The target was an ABM domain-containing protein.

Target sequence: MIAVIVKFQVKDEVKKQLANVDVARKHIQKVVEGCRNIPGLREKFFIMDPETYAQGAMLIWESREQFEEYMKSEEYQETVLDICEGDPSVEVYVHTANLIDGVLI

Starting nanobody, numbered sequentially along the chain: QVQLVESGGGLVQAGGSLRLSCAASGSTISTYTMGWYRQAPGKERELVAAINTDGSTNYADSVKGRFTISRDNAKNTVYLQMNSLKPEDTAVYYCNFLRFDPRYIYFPYEDYWGKGTPVTVSS

Here is the predicted structure of the unmutated complex.
């Protein structure tokens, strides 16, 4: 399995739209719906940098190939590339283990 | 368990005013976005006004300059002052409680609604 960190600054125009709670509500519903059937996506942890307000996620993927196919998808285009200012930061690691409720798995 | 109770609705003449109240229990409102929505017969529910934790507000274009949202954190209550009322403002008005911080584009989705308070504006 691999761990991926994706971070990006959001375009100012998108930030202004998402400052409206009703628009923000609809946007996150669409993001969640789009994630439901992505092949090889195991977990997604949404994150924000408290100093820069960069948005993003930490993702756990079954394989690097599935993540690379996701980066070519319409889902990645619409939810990351279309809303980001400049290019997103993408870091890829080998995911070796989890510690969950005191159990190493 | 969060509960929201609206009050202050009723029948009013066009050009008149009403003040809606929404009292919250089971949680404090100071850390949440509070909003008023309305639904007229045969129409979809629409946002009227919202007030964020930092005090910033959003209004529907149709009510800007006529309606004012405010909160009293000590009373755990949000208000909608409705002035210069028009027949088109006739609807059921719903209080909404949402965990929302505009600094995040992704947030925990926790959503509560009141039962609604009817407002009728006569010609």
């Amino acid at each position: 399995m691999i761990a991926v960190i994706v971070k990006f600054q959001v375009k100012d125009e998108v930030k202004k739209q998402l400052a409206n709670v009703d628009v923000a509500r609809k946007h996150i519903q669409k993001v969640v719906e789009g994630c439901r059937n992505i092949p090889g996506l195991r977990e997604k942890f949404f994150i924000m940098d408290p100093e820069t307000y960069a948005q993003g996620a930490m993702l756990i993927w079954e394989s690097r190939e599935q993540f690379e196919e996701y980066m070519k998808s319409e889902e990645y285009q619409e939810t990351v590339l279309d809303i980001c200012e400049g290019d997103p930061s993408v870091e890829v690691y080998v995911h070796t283990a989890n510690l969950i409720d005191g159990v190493l798995i | 368990q969060v509960q929201l109770v609206e009050s202050g609705g009723g029948l009013v003449q066009a050009g008149g005013s009403l003040r809606l109240s929404c009292a919250a229990s089971g949680s404090t409102i100071s850390t949440y976005t509070m909003g008023w929505y309305r639904q007229a017969p045969g129409k979809e529910r629409e946002l009227v006004a919202a007030i964020n934790t930092d005090g910033s507000t959003n209004y529907a274009d149709s009510v800007k300059g006529r309606f004012t949202i405010s909160r009293d954190n000590a009373k755990n209550t949000v208000y909608l002052q409705m002035n210069s009322l028009k027949p088109e403002d006739t609807a059921v008005y719903y209080c909404n409680f949402l965990r929302f911080d505009p600094r995040y584009i992704y947030f925990p989705y926790e959503d509560y609604w009141g039962k609604g308070t009817p407002v009728t504006v006569s010609s």

All structures and binding outcomes described here were computed predictions, not measurements.

## Trial 1: Positions 100, 105 and 106

Swapping binder phenylalanine 100 to tyrosine, isoleucine 105 to leucine and tyrosine 106 to isoleucine, all in CDR3, improved the modelled interface, and this variant became the current lead. Tyr100 gained a hydrogen bond to the backbone of target Leu18. The loop's contacts slid along by a residue: Ile106 took over target Val10, Leu18 and Gln55 from position 105, while Phe107 inherited target Ile28, Val31 and Phe46. Leu105 moved to target Met48. No swap could be credited individually.

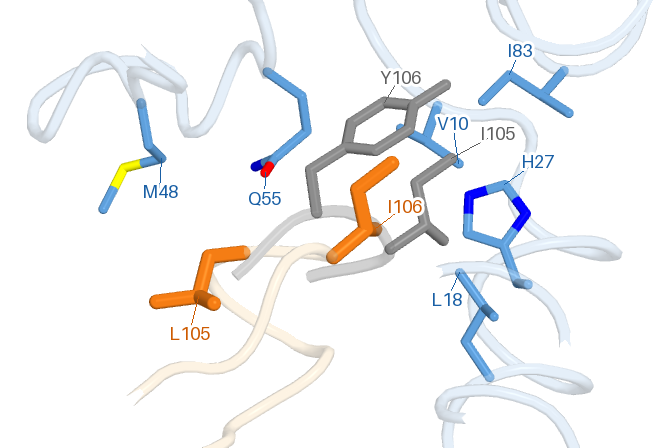
Tyrosine 106 to isoleucine and isoleucine 105 to leucine near target Val10, Leu18, Met48 and Gln55, with old side chains (gray) overlaid on the new pose, new ones in orange and target residues in blue. The close-ups each come from a single predicted structure, whose polar contacts are dashed; the description keeps to bonds found in a majority of the models.

## Trial 2: Position 33

With threonine 33 changed to glutamine in CDR1, the design ranked lower. Threonine had rested against target Val21, whereas glutamine only grazed it, and the binder shifted. A long polar side chain probably suited this hydrophobic spot less well.

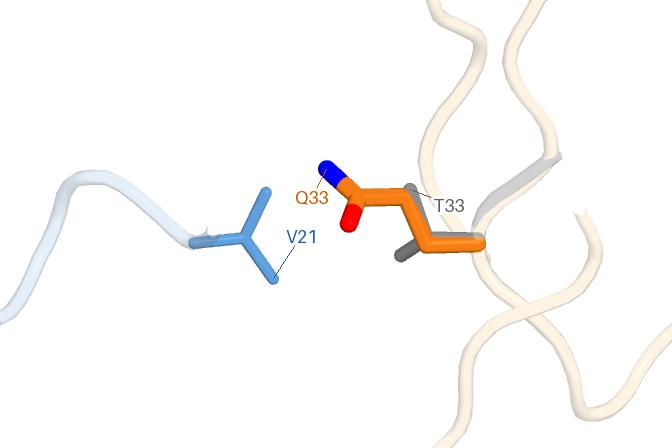
Threonine 33 to glutamine beside target Val21, overlaid on the new pose.

## Trial 3: Position 107

Changing phenylalanine 107 to methionine in CDR3 left the ranking essentially unchanged, so phenylalanine stayed. Both residues covered target Ile28, Val31 and Phe46, suggesting that this hydrophobic patch did not require an aromatic partner.

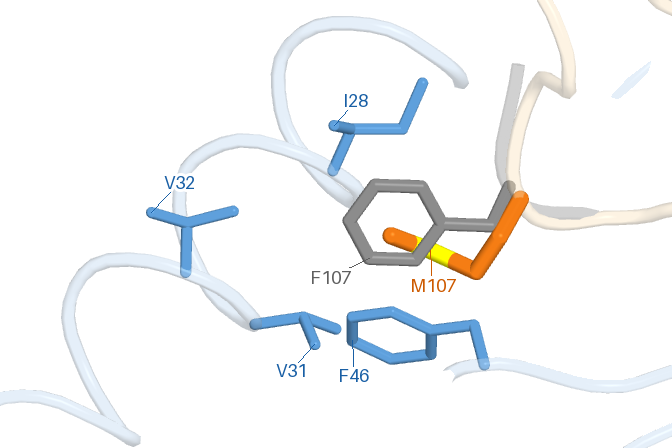
Phenylalanine 107 to methionine with target Ile28, Val31, Val32 and Phe46.

## Trial 4: Position 107

The swap of phenylalanine 107 to tryptophan scored below the current lead. Of the patch phenylalanine had covered, tryptophan only brushed target Ile28. Neighboring binder Ile106 also lost target Val10, Leu18 and its hydrogen bond to Gln55. The larger ring may have been too bulky to fit.

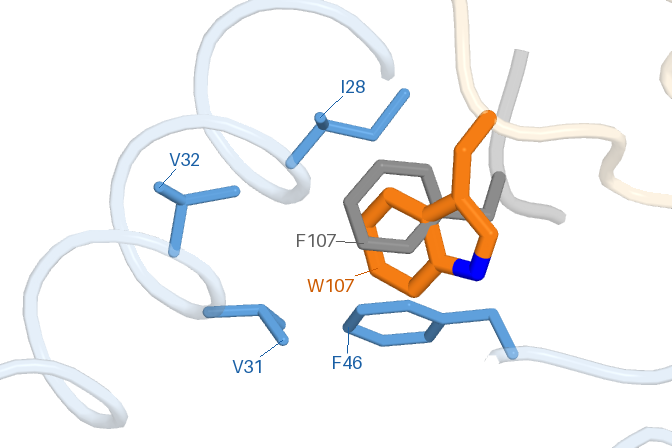
Phenylalanine 107 to tryptophan with target Ile28, Val31, Val32 and Phe46.

## Trial 5: Positions 58, 104 and 107

Asparagine 58 to phenylalanine in CDR2, combined with tyrosine 104 to aspartate and phenylalanine 107 to alanine in CDR3, ranked far lower. The original residues had contacted target Asn20, Tyr53, Gln55 and the Ile28 patch. The variant could not be placed reliably, so lost hydrophobic packing was only a possible cause.

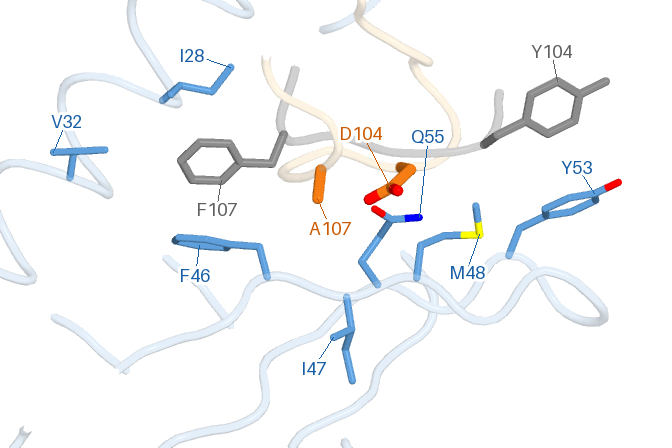
Phenylalanine 107 to alanine and tyrosine 104 to aspartate, overlaid on the earlier pose near target Ile28, Phe46, Tyr53 and Gln55.

## Trial 6: Position 52

On changing asparagine 52 to glycine in CDR2, the modelled interface deteriorated. Asparagine had hydrogen-bonded to the backbone of target Ala19, but glycine, lacking a side chain, made no lasting contact. Binder Asn58 also left target Asn20, so the bond may have steadied this loop.

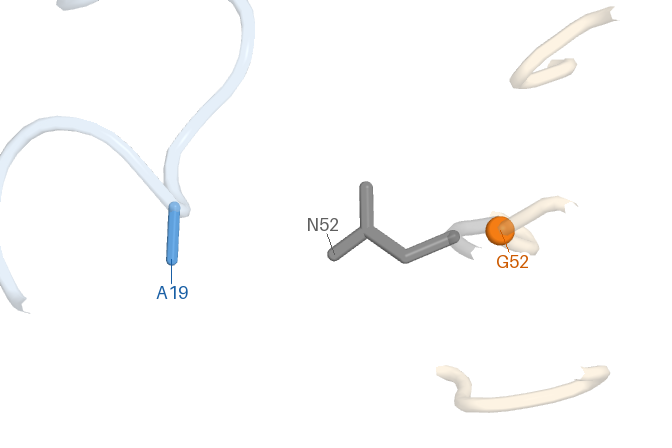
Asparagine 52 to glycine beside target Ala19.

## Trial 7: Positions 100, 103 and 104

A CDR3 variant carrying tyrosine 100 to lysine, arginine 103 to isoleucine and tyrosine 104 to tryptophan scored far below the current lead. Tyr100 had engaged target Leu18 and Ala24, and Tyr104 target Tyr53 and Gln55, while Arg103 had made only glancing contacts. No dependable pose emerged to show which swap mattered.

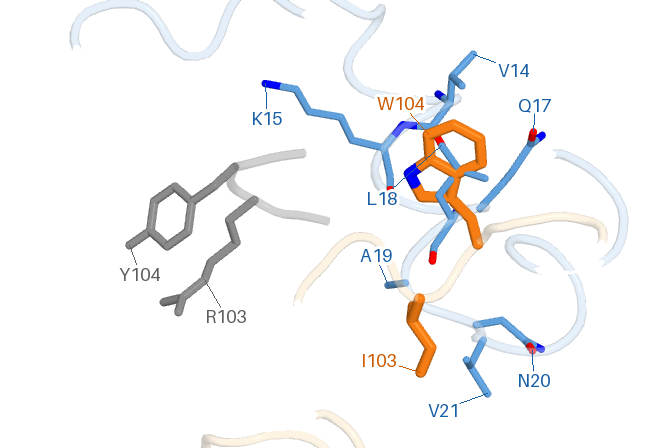
Tyrosine 104 to tryptophan and arginine 103 to isoleucine, overlaid on the earlier pose with target Lys15, Leu18 and Ala19.

## Trial 8: Position 109

Tyrosine 109 to methionine in CDR3 ranked higher and was carried forward. Neither residue touched the target consistently, so the contacts did not explain the gain.

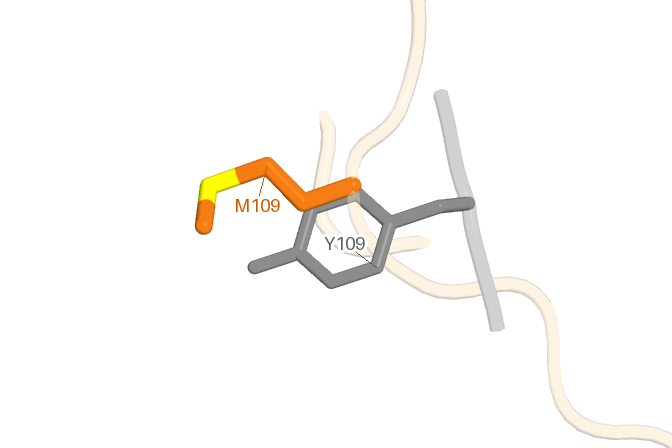
Tyrosine 109 to methionine, with no target residue near enough to draw.

## Trial 9: Position 58

After the CDR2 swap of asparagine 58 to aspartate, the modelled interface deteriorated sharply. Contact with target Asn20 vanished, the pose shifted, and framework Tyr37 and Leu47 lost their packing against target Arg25 and Asp22, respectively. Since the two side chains are similar in shape, the added negative charge was the likely cause.

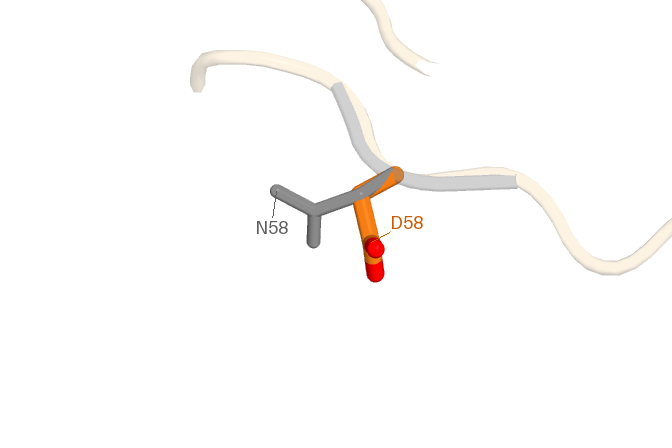
Asparagine 58 to aspartate, overlaid on the new pose with no target residue in drawing range.

## Trial 10: Positions 98, 102 and 107

Together, leucine 98 to threonine, proline 102 to serine and phenylalanine 107 to valine scored far above the current lead, and all three CDR3 swaps were kept. Where leucine had simply leaned on target Arg25, Thr98 hydrogen-bonded to it and packed against target Val21. Ser102 gave up proline's contacts with target Lys15, Leu18 and Ala19, and Val107 only skimmed target Ile28.

The pose shifted, leaving binder Ile106 on the patch vacated by Phe107, Leu105 against target Phe8, His27 and Gln55, and Met109 against target Ala24 and Ile28. The smaller residues may have let the loop settle more favorably, although their effects were not separated.

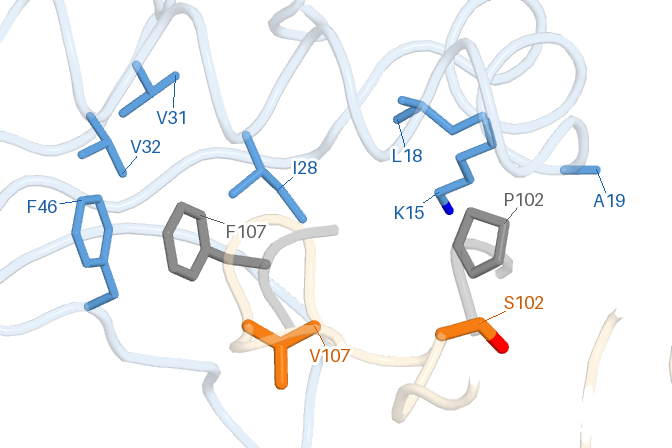
Phenylalanine 107 to valine and proline 102 to serine with target Lys15, Leu18, Ile28 and Phe46.

## Trial 11: Position 105

Leucine 105 to threonine in CDR3 ranked far lower. Leucine had packed against target Phe8, His27 and Gln55 and made a backbone hydrogen bond to Gln55, but threonine kept only a faint touch on Gln55. It was probably too short and polar for this site, and hydrogen bonds gained elsewhere did not compensate.

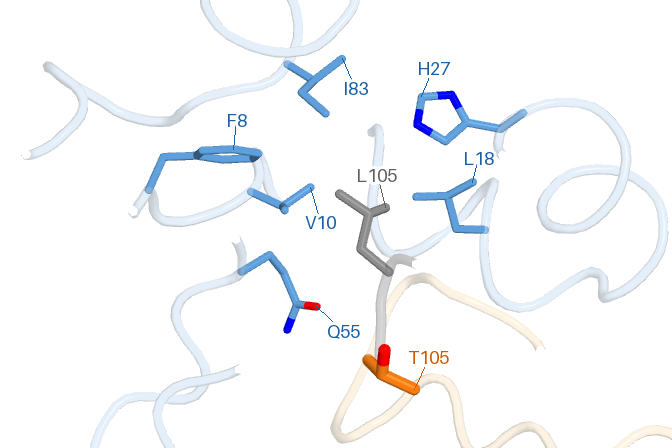
Leucine 105 to threonine among target Phe8, Val10, Leu18, His27 and Gln55.

## Trial 12: Positions 33, 100 and 106

With threonine 33 to methionine, tyrosine 100 to glutamate and isoleucine 106 to threonine, the modelled interface deteriorated greatly. The replaced residues had all faced nonpolar target side chains, among them Val21, Ala24 and Phe46. Added charge and polarity plausibly suited these poorly, but the pose was too uncertain to tell.

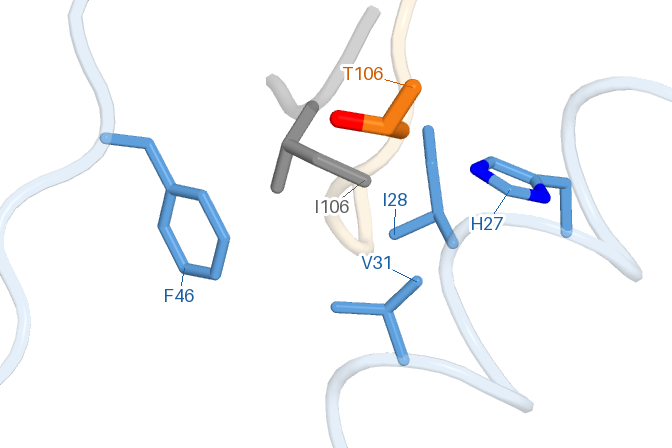
Isoleucine 106 to threonine, overlaid on the earlier pose near target His27, Ile28, Val31 and Phe46.

## Trial 13: Position 33

Changing threonine 33 to tyrosine in CDR1 improved the modelled interface, and the swap joined the current lead. Tyrosine kept the contact with target Val21, perhaps covering it better with its broad ring. Binder Tyr37 switched its hydrogen bond from target Arg25 to Asp22, and binder Asp111 gained packing against Arg25.

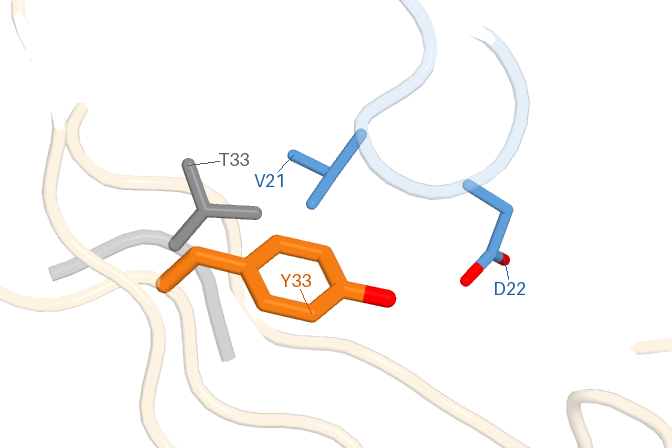
Threonine 33 to tyrosine beside target Val21 and Asp22.

## Trial 14: Positions 98, 100 and 105

The CDR3 combination of threonine 98 to serine, tyrosine 100 to alanine and leucine 105 to isoleucine scored below the current lead. Ser98 still bonded to target Arg25 but lost Val21, and Ala100 reached neither target Val21 nor Ala24. Ile105 traded target His27 for Val10 and Leu18. Reduced coverage around Val21 may have contributed.

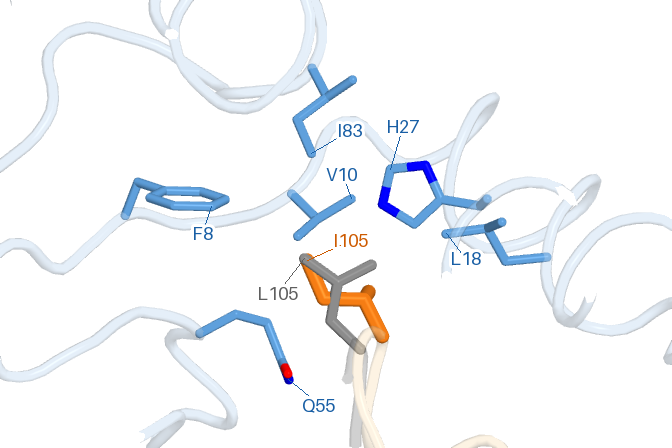
Leucine 105 to isoleucine among target Phe8, Val10, Leu18, His27 and Gln55.

## Trial 15: Positions 100, 105 and 111

Swapping tyrosine 100 to phenylalanine, leucine 105 to isoleucine and aspartate 111 to glutamate in CDR3 gave a design that ranked lower. Phe100 retained target Val21 and Ala24, and Ile105 again exchanged target His27 for Val10 and Leu18. Glu111 preserved the salt bridge to target Arg25 but not the packing. These modest differences singled out no cause.

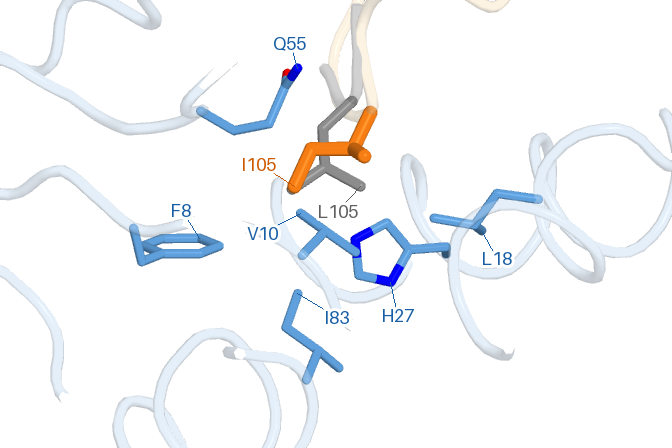
Leucine 105 to isoleucine with target Phe8, Val10, Leu18, His27, Gln55 and Ile83.

## Trial 16: Positions 33, 100 and 111

Tyrosine 33 to histidine, tyrosine 100 to phenylalanine and aspartate 111 to glutamate together scored below the current lead. Each position kept its target partners, so those contacts did not explain the decline. The swaps at 100 and 111 were shared with trial 15, but neither was tested alone.

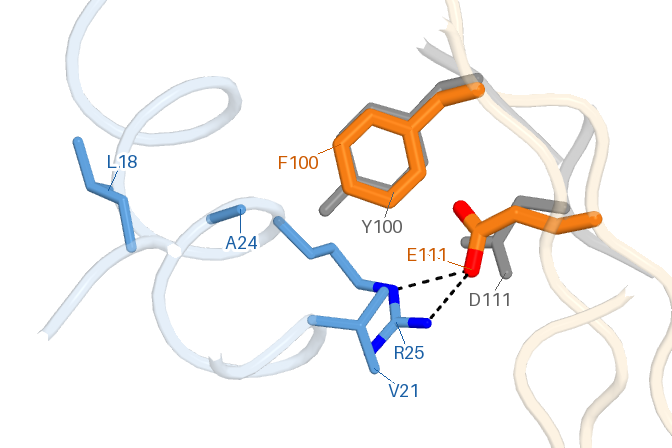
Tyrosine 100 to phenylalanine and aspartate 111 to glutamate with target Leu18, Val21, Ala24 and Arg25.

## The resulting design

The best design came from trial 13 and ranked far higher than the start, with a confidently predicted interface. Its retained swaps gave it Tyr33, Thr98, Tyr100, Ser102, Leu105, Ile106, Val107 and Met109.

Final sequence: QVQLVESGGGLVQAGGSLRLSCAASGSTISTYYMGWYRQAPGKERELVAAINTDGSTNYADSVKGRFTISRDNAKNTVYLQMNSLKPEDTAVYYCNFTRYDSRYLIVPMEDYWGKGTPVTVSS

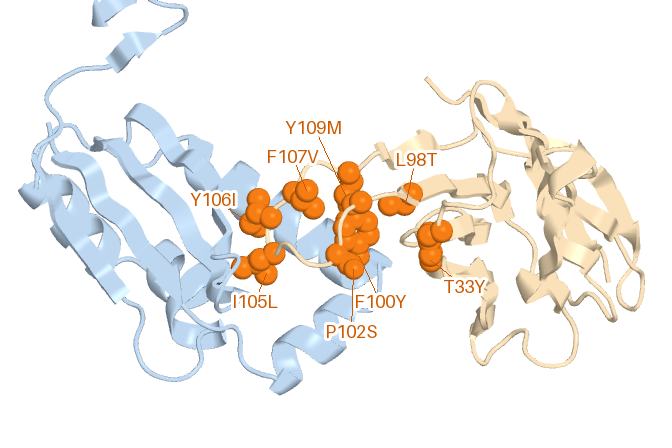
The final complex, with the target in pale blue, the binder in pale orange and side chains that differ from the start as orange spheres.

## What the predictions favor

The predictions favor a hydrophobic CDR3 segment, with Tyr104 on target Met48, Leu105 against target Phe8 and His27, Ile106 on target Ile28, Val31 and Phe46, and Met109 along target Ala24, Arg25 and Ile28. Backbone hydrogen bonds from binder positions 103 and 105 tie this segment to target Gln55. Around target Val21, they favor tyrosines at 33 and 100 with threonine at 98. The target's charged residues take polar partners: binder Asn96, Thr98 and Asp111 for Arg25, and Tyr37 for Asp22.

Single swaps argue against a small polar residue at 105 and, in the earlier pose, against glutamine at 33, glycine at 52, aspartate at 58 and tryptophan at 107. Charged or very small residues at 100 and a polar residue at 106 also look unfavorable, though only from combined swaps. Because CDR3 can slide in these models, each side chain is best matched to the patch it faces in the current pose.